The target is a Na+-translocating membrane potential-generating system MpsC domain-containing protein from Bacillales.

Target sequence: MAKNLEHQFSMLVREIRKEYVGNGPKEITTKFIGSWAVSEMRGNLTNVEKFMITSAQGEDMVHETRTRFVKEIYKKPEVQLKFENLMDARVIRLFSDINIKEDIAMTVFVFDRPIEGKQGKQL

Starting minibinder: GKSKEEKEFLEGLEDESPESKEPPKKFLIKIAIEGVKNDDNISEIKYFIYQIIYILERLLGLDDDEVEELLEKLDELDSKEEYEEFLKELKQ

The two are predicted to dock like this:
């Protein structure tokens, strides 16, 4: 049976977030659509961030820095290698945003080839 | 106590005067130090300081070497007290 690659993708995203953010999202799901891996994450905010968002200025700062930090994480060669090894494809573009009030983040990984329906690793 | 200081802080935000050349950095660090007191997770605090460094890079025009030096110093720290001290040093 082919591996559940969408689940493995979610696990990798959570691992990376935990390594670089200090925690992973409480919930994550991933769907492959064409060349896109769409990860939806809930429960992302840390306690210090929850303090910061009690003001509009802090909310803007958390939004800006999370979006930027996520993009910087996924540009790291060692991180790209992990995704490339899992997917047998390169990430060529990334979109990421967070809805602070609902604490829901969305990241779209755009691959250099179609991945929808892709099975686990093969030679 | 804290109620009085918190009130003064909130009034500064409501004053809508973020454009003073020096206060934006000091307000940011002041808020950051207070925020860290509300989190006991060391890894989350370290990540938060990375976020603060990114904001400071934009506000102060830090170059890549300055940012790298700050990040390397941060990576050597491993306690809440050290992280709080790091933020205090950034304040001035």

All structures and binding effects here are predictions drawn from modelled interfaces, not measurements.

## Trial 1

The binder carrying S43->R, D64->E and L71->E is predicted to outperform the starting design and becomes the baseline. In binder helix 3, S43 rests against the target's loop residue G22, whereas the longer R43 grazes target K18, E19, V21 and G22. Nearby, binder N41 gains a hydrogen bond to the target's G22 backbone, while binder D39 and E44 lose theirs to target N47 and N23. Positions 64 and 71, in helix 4, make no lasting contact before or after, and no substitution can be credited alone.

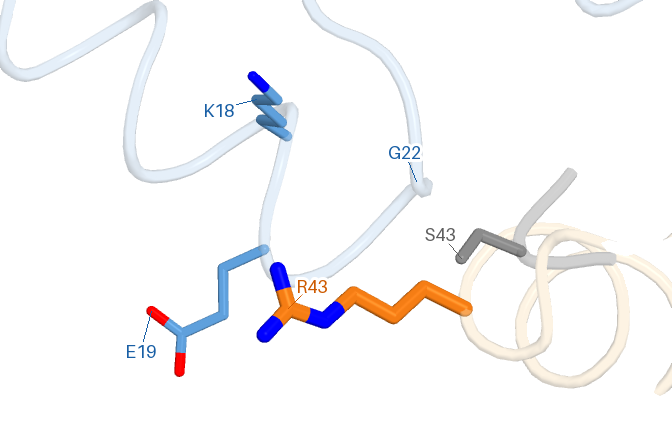
S43->R beside target K18, E19 and G22, with the old side chain gray, the new one orange and target residues blue. Each close-up shows one of several predicted models, with close polar atoms joined by dashes; the text counts only contacts that most of the models share.

## Trial 2

F9->I, E44->N and Y54->K are expected to leave the binder holding the target far less tightly. In the baseline, binder F9 touches target M52, E44 touches target G22, and Y54 lies against target T65, R68 and F69. The variant has no reliable modelled placement. Losing aromatic surface and bringing lysine near the target's R68 are plausible costs.

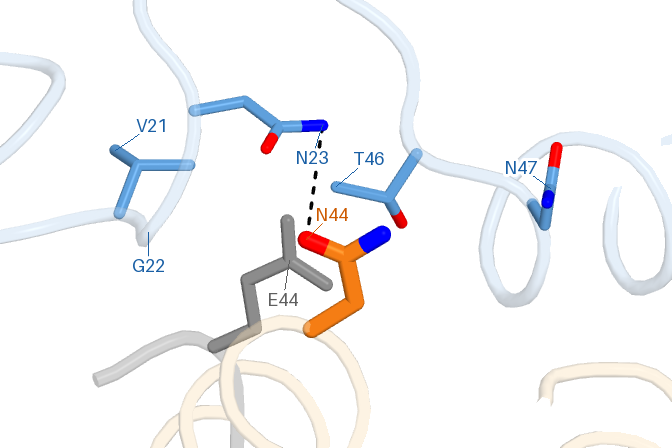
E44->N with target V21, G22, N23, T46 and N47.

## Trial 3

Following L28->Y and F48->I, predicted binding is enhanced, and both are kept. L28, in binder helix 2, has no persistent contact in the baseline. Y28 reaches target M52 and G58 and hydrogen-bonds to the G58 backbone, a use of both ring and hydroxyl. The smaller binder I48 keeps target V48 but gives up M52. The binder also shifts on the target, so the gain may reflect a new overall fit.

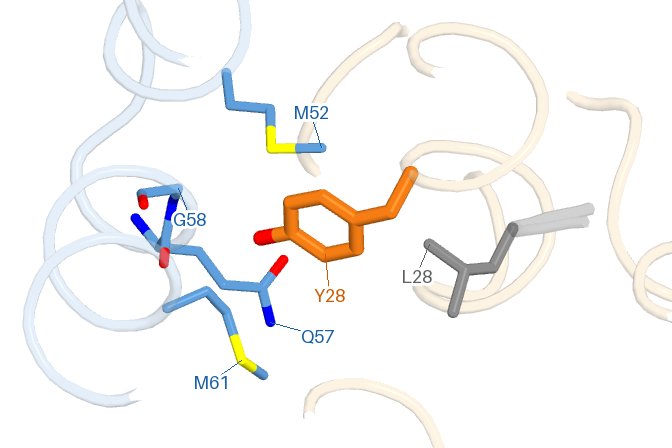
L28->Y with target M52, Q57, G58 and M61.

## Trial 4

Y28->L with Q51->L is predicted to impair binding, so the baseline stands. Binder L28 still touches target M52 but loses the hydrogen bond to G58. In helix 3, binder Q51 hydrogen-bonds to target E49 and T65, whereas leucine only leans against them. Both substitutions trade polar recognition for simple packing, which may explain the loss.

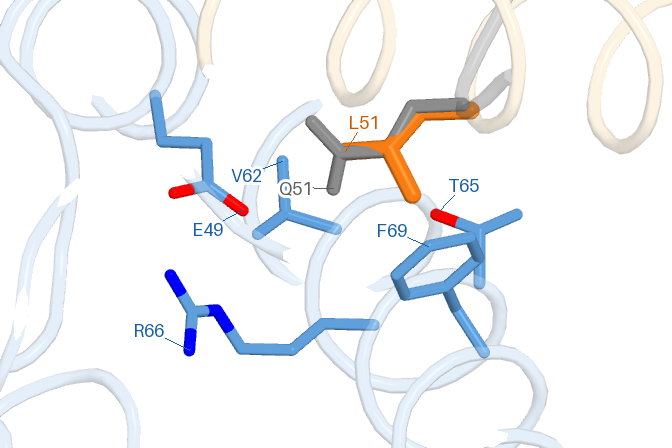
Q51->L with target E49, V62, T65, R66 and F69.

## Trial 5

The G12->T, P24->N variant is predicted to bind better than the baseline and replaces it. Neither binder position, 12 in helix 1 or 24 in a loop, touches the target consistently before or after. The contacts do not explain this gain.

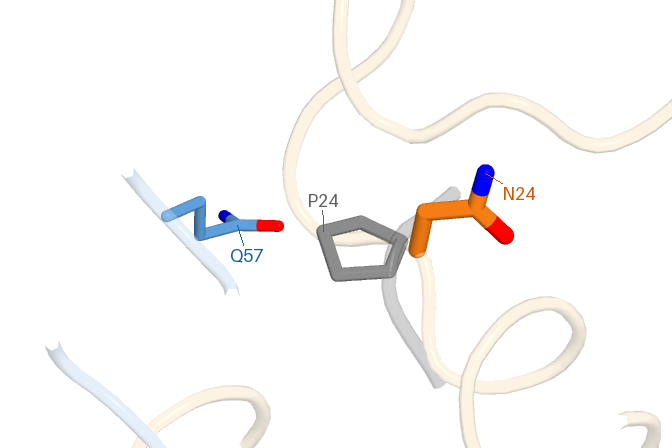
P24->N with target Q57.

## Trial 6

E14->G and Q51->F are expected to leave the binder much more weakly bound, and are dropped. Position 14, in helix 1, stays off the interface. Binder F51 spreads across target E49, M52, V62 and T65 but cannot make glutamine's hydrogen bonds, and binder Y47 loses its bond to target R66. Broader packing seems a poor exchange here, though glycine may also destabilize the helix.

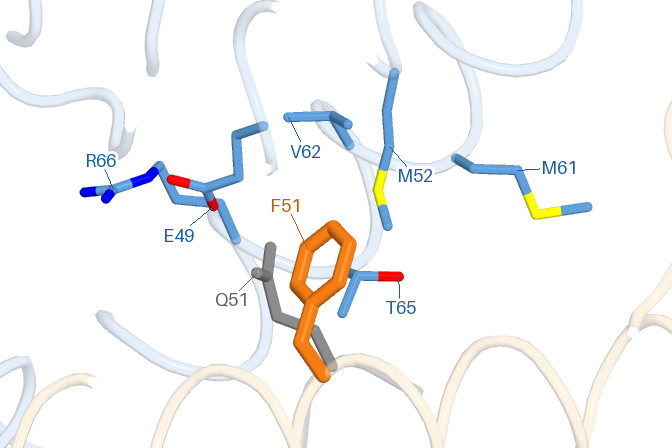
Q51->F with target E49, M52, M61, V62, T65 and R66.

## Trial 7

Following Y50->K and Q51->F, predicted binding is sharply reduced. In binder helix 3, lysine retains the contact that tyrosine makes with target F69. Binder F51 again forfeits the hydrogen bonds to target E49 and T65, while touching both along with M52, V62 and R66. Its recurrence casts suspicion on the phenylalanine.

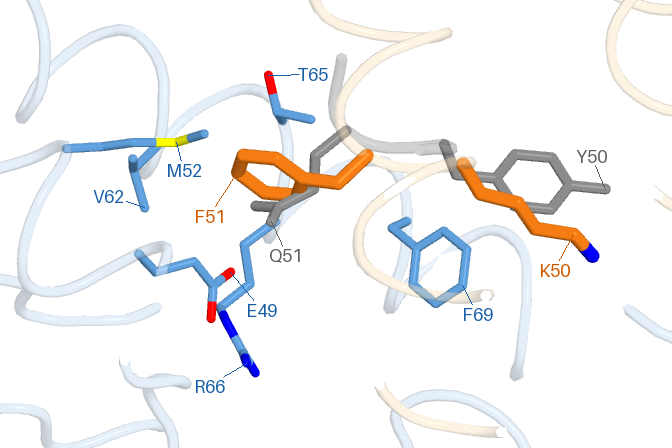
Q51->F and Y50->K with target E49, M52, V62, T65, R66 and F69.

## Trial 8

I49->L with Q51->F severely impairs modelled binding. The change at binder position 49 is conservative and involves no steady target contact, while binder F51 once more replaces hydrogen bonds with packing on target E49, M52, V62 and T65. With Q51->F common to these large losses, the likely lesson is that the target's E49 and T65 need a polar partner.

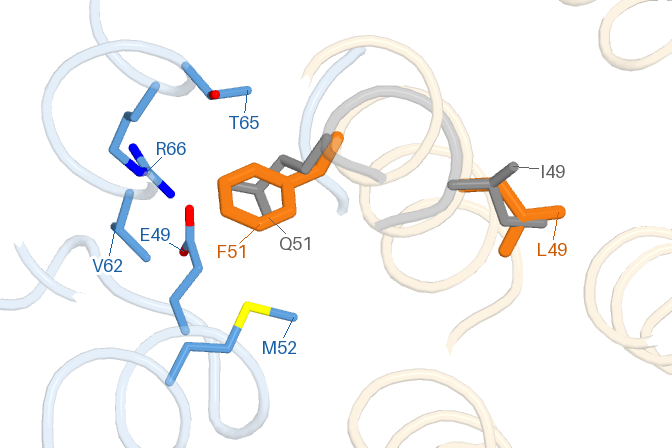
Q51->F and I49->L with target E49, M52, V62, T65 and R66.

## Trial 9

The E44->V, I55->N variant is predicted to fall far short of the baseline. Binder V44 keeps glutamate's contact with target T46, adds G22 and forms a backbone hydrogen bond with V21. Further along helix 3, I55 sits against target M52 and M61; N55 loses M52 and hydrogen-bonds to target T65, as binder Q51 loses its own bond to T65. Asparagine may compete with Q51 and suit the methionine surface poorly.

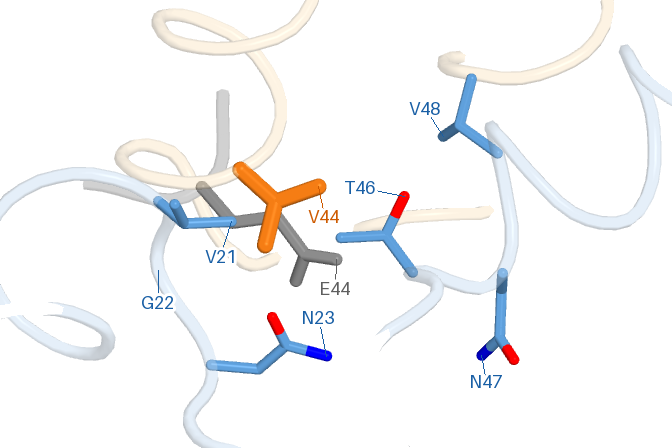
E44->V with target V21, G22, N23, T46, N47 and V48.

## Trial 10

F9->W and E44->D are expected to leave the binder with a much looser hold. In the baseline, binder F9 touches target F51 and binder E44 touches target T46. Tryptophan adds bulk, and aspartate keeps the charge with less reach. The variant cannot be placed reliably, so the cause remains open.

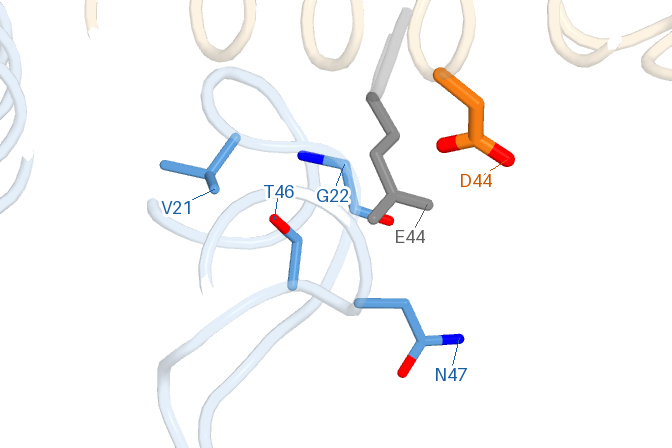
E44->D, laid onto the baseline's pose, with target V21, G22, T46 and N47.

## Trial 11

Following Y28->L and Y54->I, predicted binding is greatly reduced. Binder Y28 covers target M52, Q57, G58 and M61 and hydrogen-bonds to Q57, whereas leucine only brushes M52. Binder I54 retains target T65 and R68 but loses F69. Both tyrosines appear to supply reach that these aliphatic side chains lack.

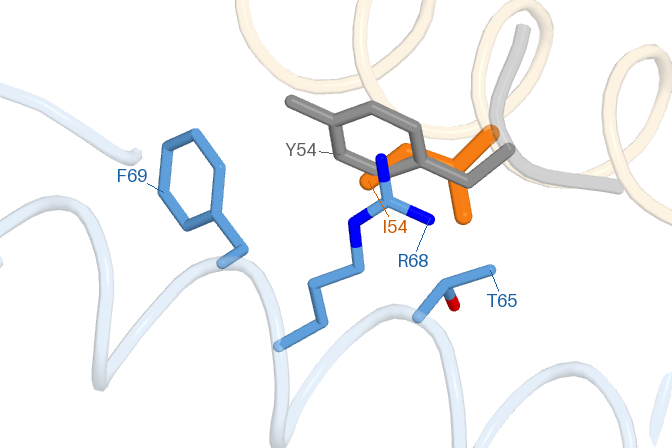
Y54->I with target T65, R68 and F69.

## Trial 12

I48->T with I55->V is predicted to improve binding, and the pair enters the baseline. Binder T48 keeps target V48 and picks up M52, while binder V55 releases M52 and stays on M61. Smaller branched side chains may let helix 3 settle more comfortably on this hydrophobic patch. Unlike asparagine, valine also keeps position 55 nonpolar.

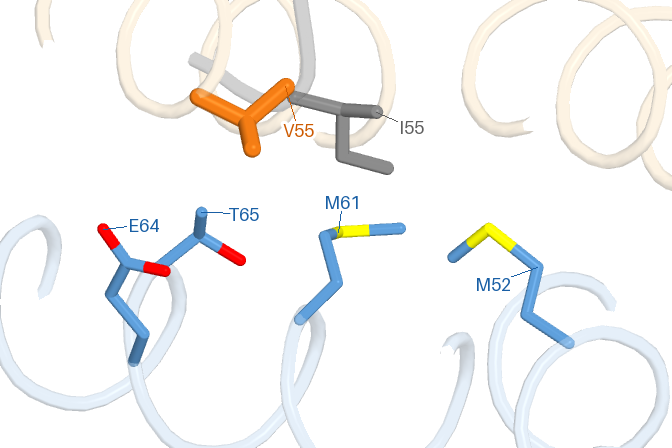
I55->V with target M52, M61, E64 and T65.

## Trial 13

The P23->N, F27->S, N41->S variant is predicted to bind far worse than the baseline. Binder P23, in a loop, and F27, in helix 2, both rest on target Q57. N23 loses that contact, and S27 substitutes a hydrogen bond. In another binder loop, S41 merely skims target G22, without asparagine's bond to its backbone. The new bond apparently cannot repay these losses.

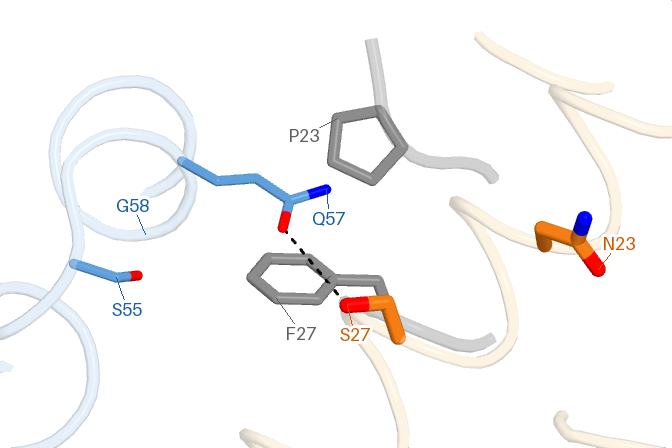
F27->S and P23->N with target S55, Q57 and G58.

## Trial 14

Y47->R and Q51->R are expected to leave the binder far less firmly attached, and the variant has no dependable placement. In the baseline, binder Y47 nestles against target V21, T46, E49 and F69 and hydrogen-bonds to E49 and R66, while binder Q51 bonds to E49 and T65. Arginine could in principle pair with the target's E49, but here it may disrupt a close-fitting network and repel R66.

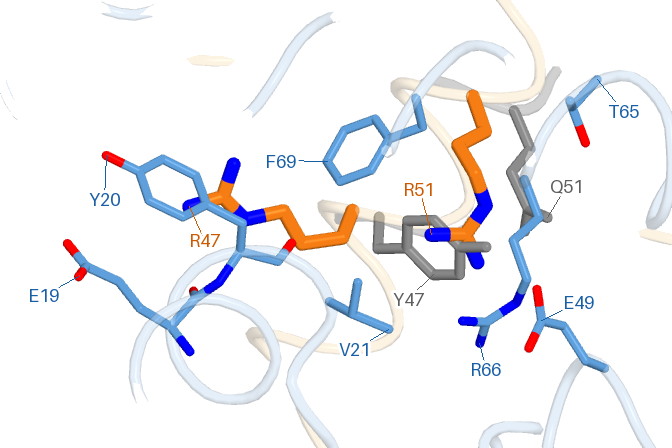
Q51->R and Y47->R, laid onto the baseline's pose, with target E19, Y20, V21, E49, T65, R66 and F69.

## Trial 15

Following P18->K and E44->S, predicted binding drops steeply. Binder P18, in a loop, only grazes target Q57, and lysine makes no lasting contact. Binder E44 lies against target G22 and T46, which serine scarcely reaches, and binder R43 loses a hydrogen bond to the target's E19 backbone. The short side chain may leave this end of helix 3 poorly supported.

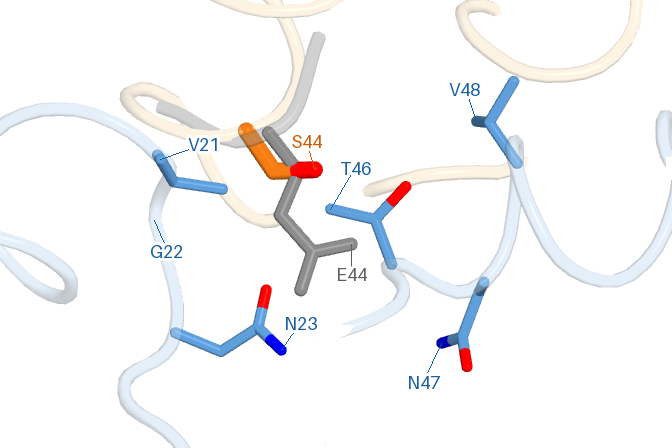
E44->S with target V21, G22, N23, T46, N47 and V48.

## Trial 16

E44->M with Y50->L is predicted to impair binding. Binder M44 preserves the contacts with target G22 and T46 and adds N23, and binder L50 still meets target F69. Elsewhere, binder Y28 gains hydrogen bonds, while F27 and Q51 lose packing on target Q57 and T65, respectively. These mixed changes offer no clear explanation, although the loss is milder than in trials with shorter residues at 44.

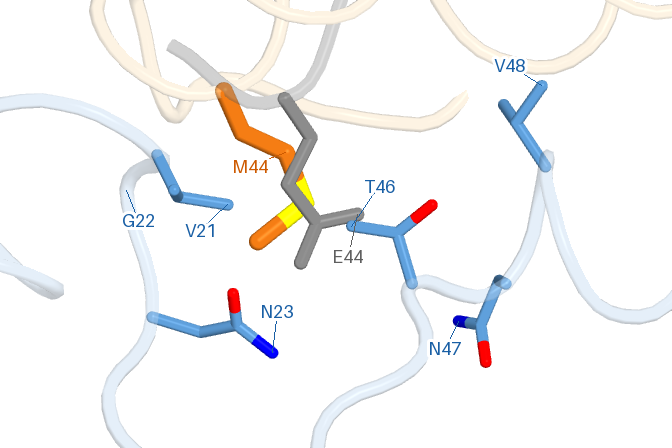
E44->M with target V21, G22, N23, T46, N47 and V48.

## Trial 17

The Y54->F, E57->S variant is predicted to underperform the baseline. Binder F54 keeps target T65 and R68 but exchanges F69 for E64. Binder S57 loses the salt bridge that glutamate makes with target R68. Either the lost charge pair or the altered ring contacts could be responsible.

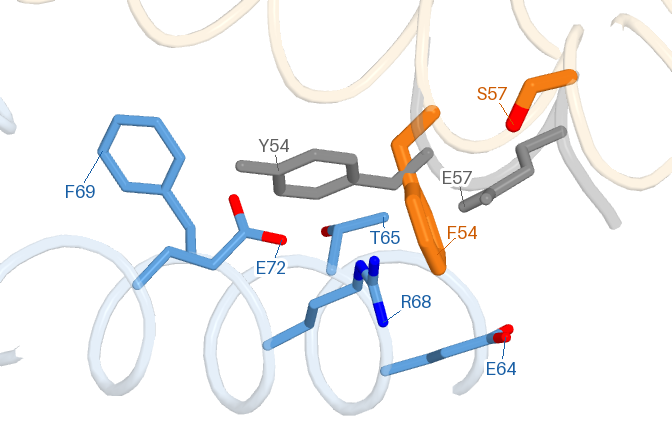
Y54->F and E57->S with target E64, T65, R68, F69 and E72.

## What the target asks of a binder

The best design is the baseline from trial 12, with a confidently modelled interface and far better predicted binding than the start. It carries G12->T, P24->N, L28->Y, S43->R, F48->T, I55->V, D64->E and L71->E.

Final minibinder: GKSKEEKEFLETLEDESPESKEPNKKFYIKIAIEGVKNDDNIREIKYTIYQIIYVLERLLGLDEDEVEELEEKLDELDSKEEYEEFLKELKQ

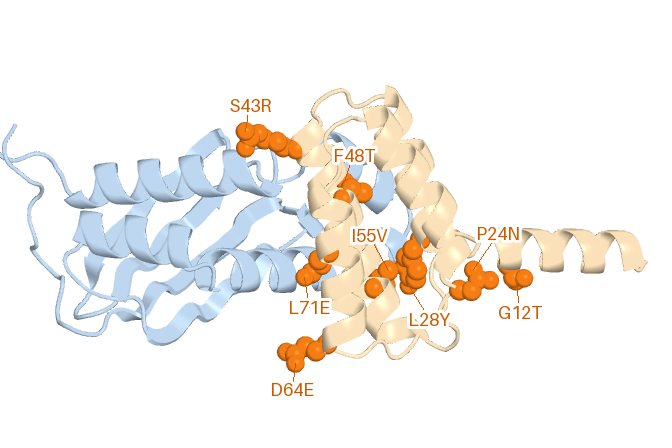
The final complex, with the target pale blue, the binder pale orange and side chains that differ from the start as orange spheres.

Because substitutions come in groups, preferences at single positions are inferences. The predictions favor a polar center on binder helix 3, with Y47 and Q51 hydrogen-bonding to target E49, T65 and R66. Around it they favor binder Y50 and Y54 against target F69, compact T48 and V55 against target V48, M52 and M61, and salt bridges from binder E57 and R58 to target R68 and E64.

At one edge, the favored binder has long side chains, R43 and E44, with N41 bonding to the target's G22 backbone. At the other, its P23, F27 and Y28 rings cover target Q57, while helix 2 residues I31 and E34 meet target M52 and F51.

The predictions argue against hydrophobic residues at binder position 51, especially phenylalanine, and against arginines at 47 and 51 together. They also disfavor shortening E44, placing asparagine at 55, and giving up the tyrosines at 28 and 54. Extra contact seems to help little when it costs the central hydrogen bonds.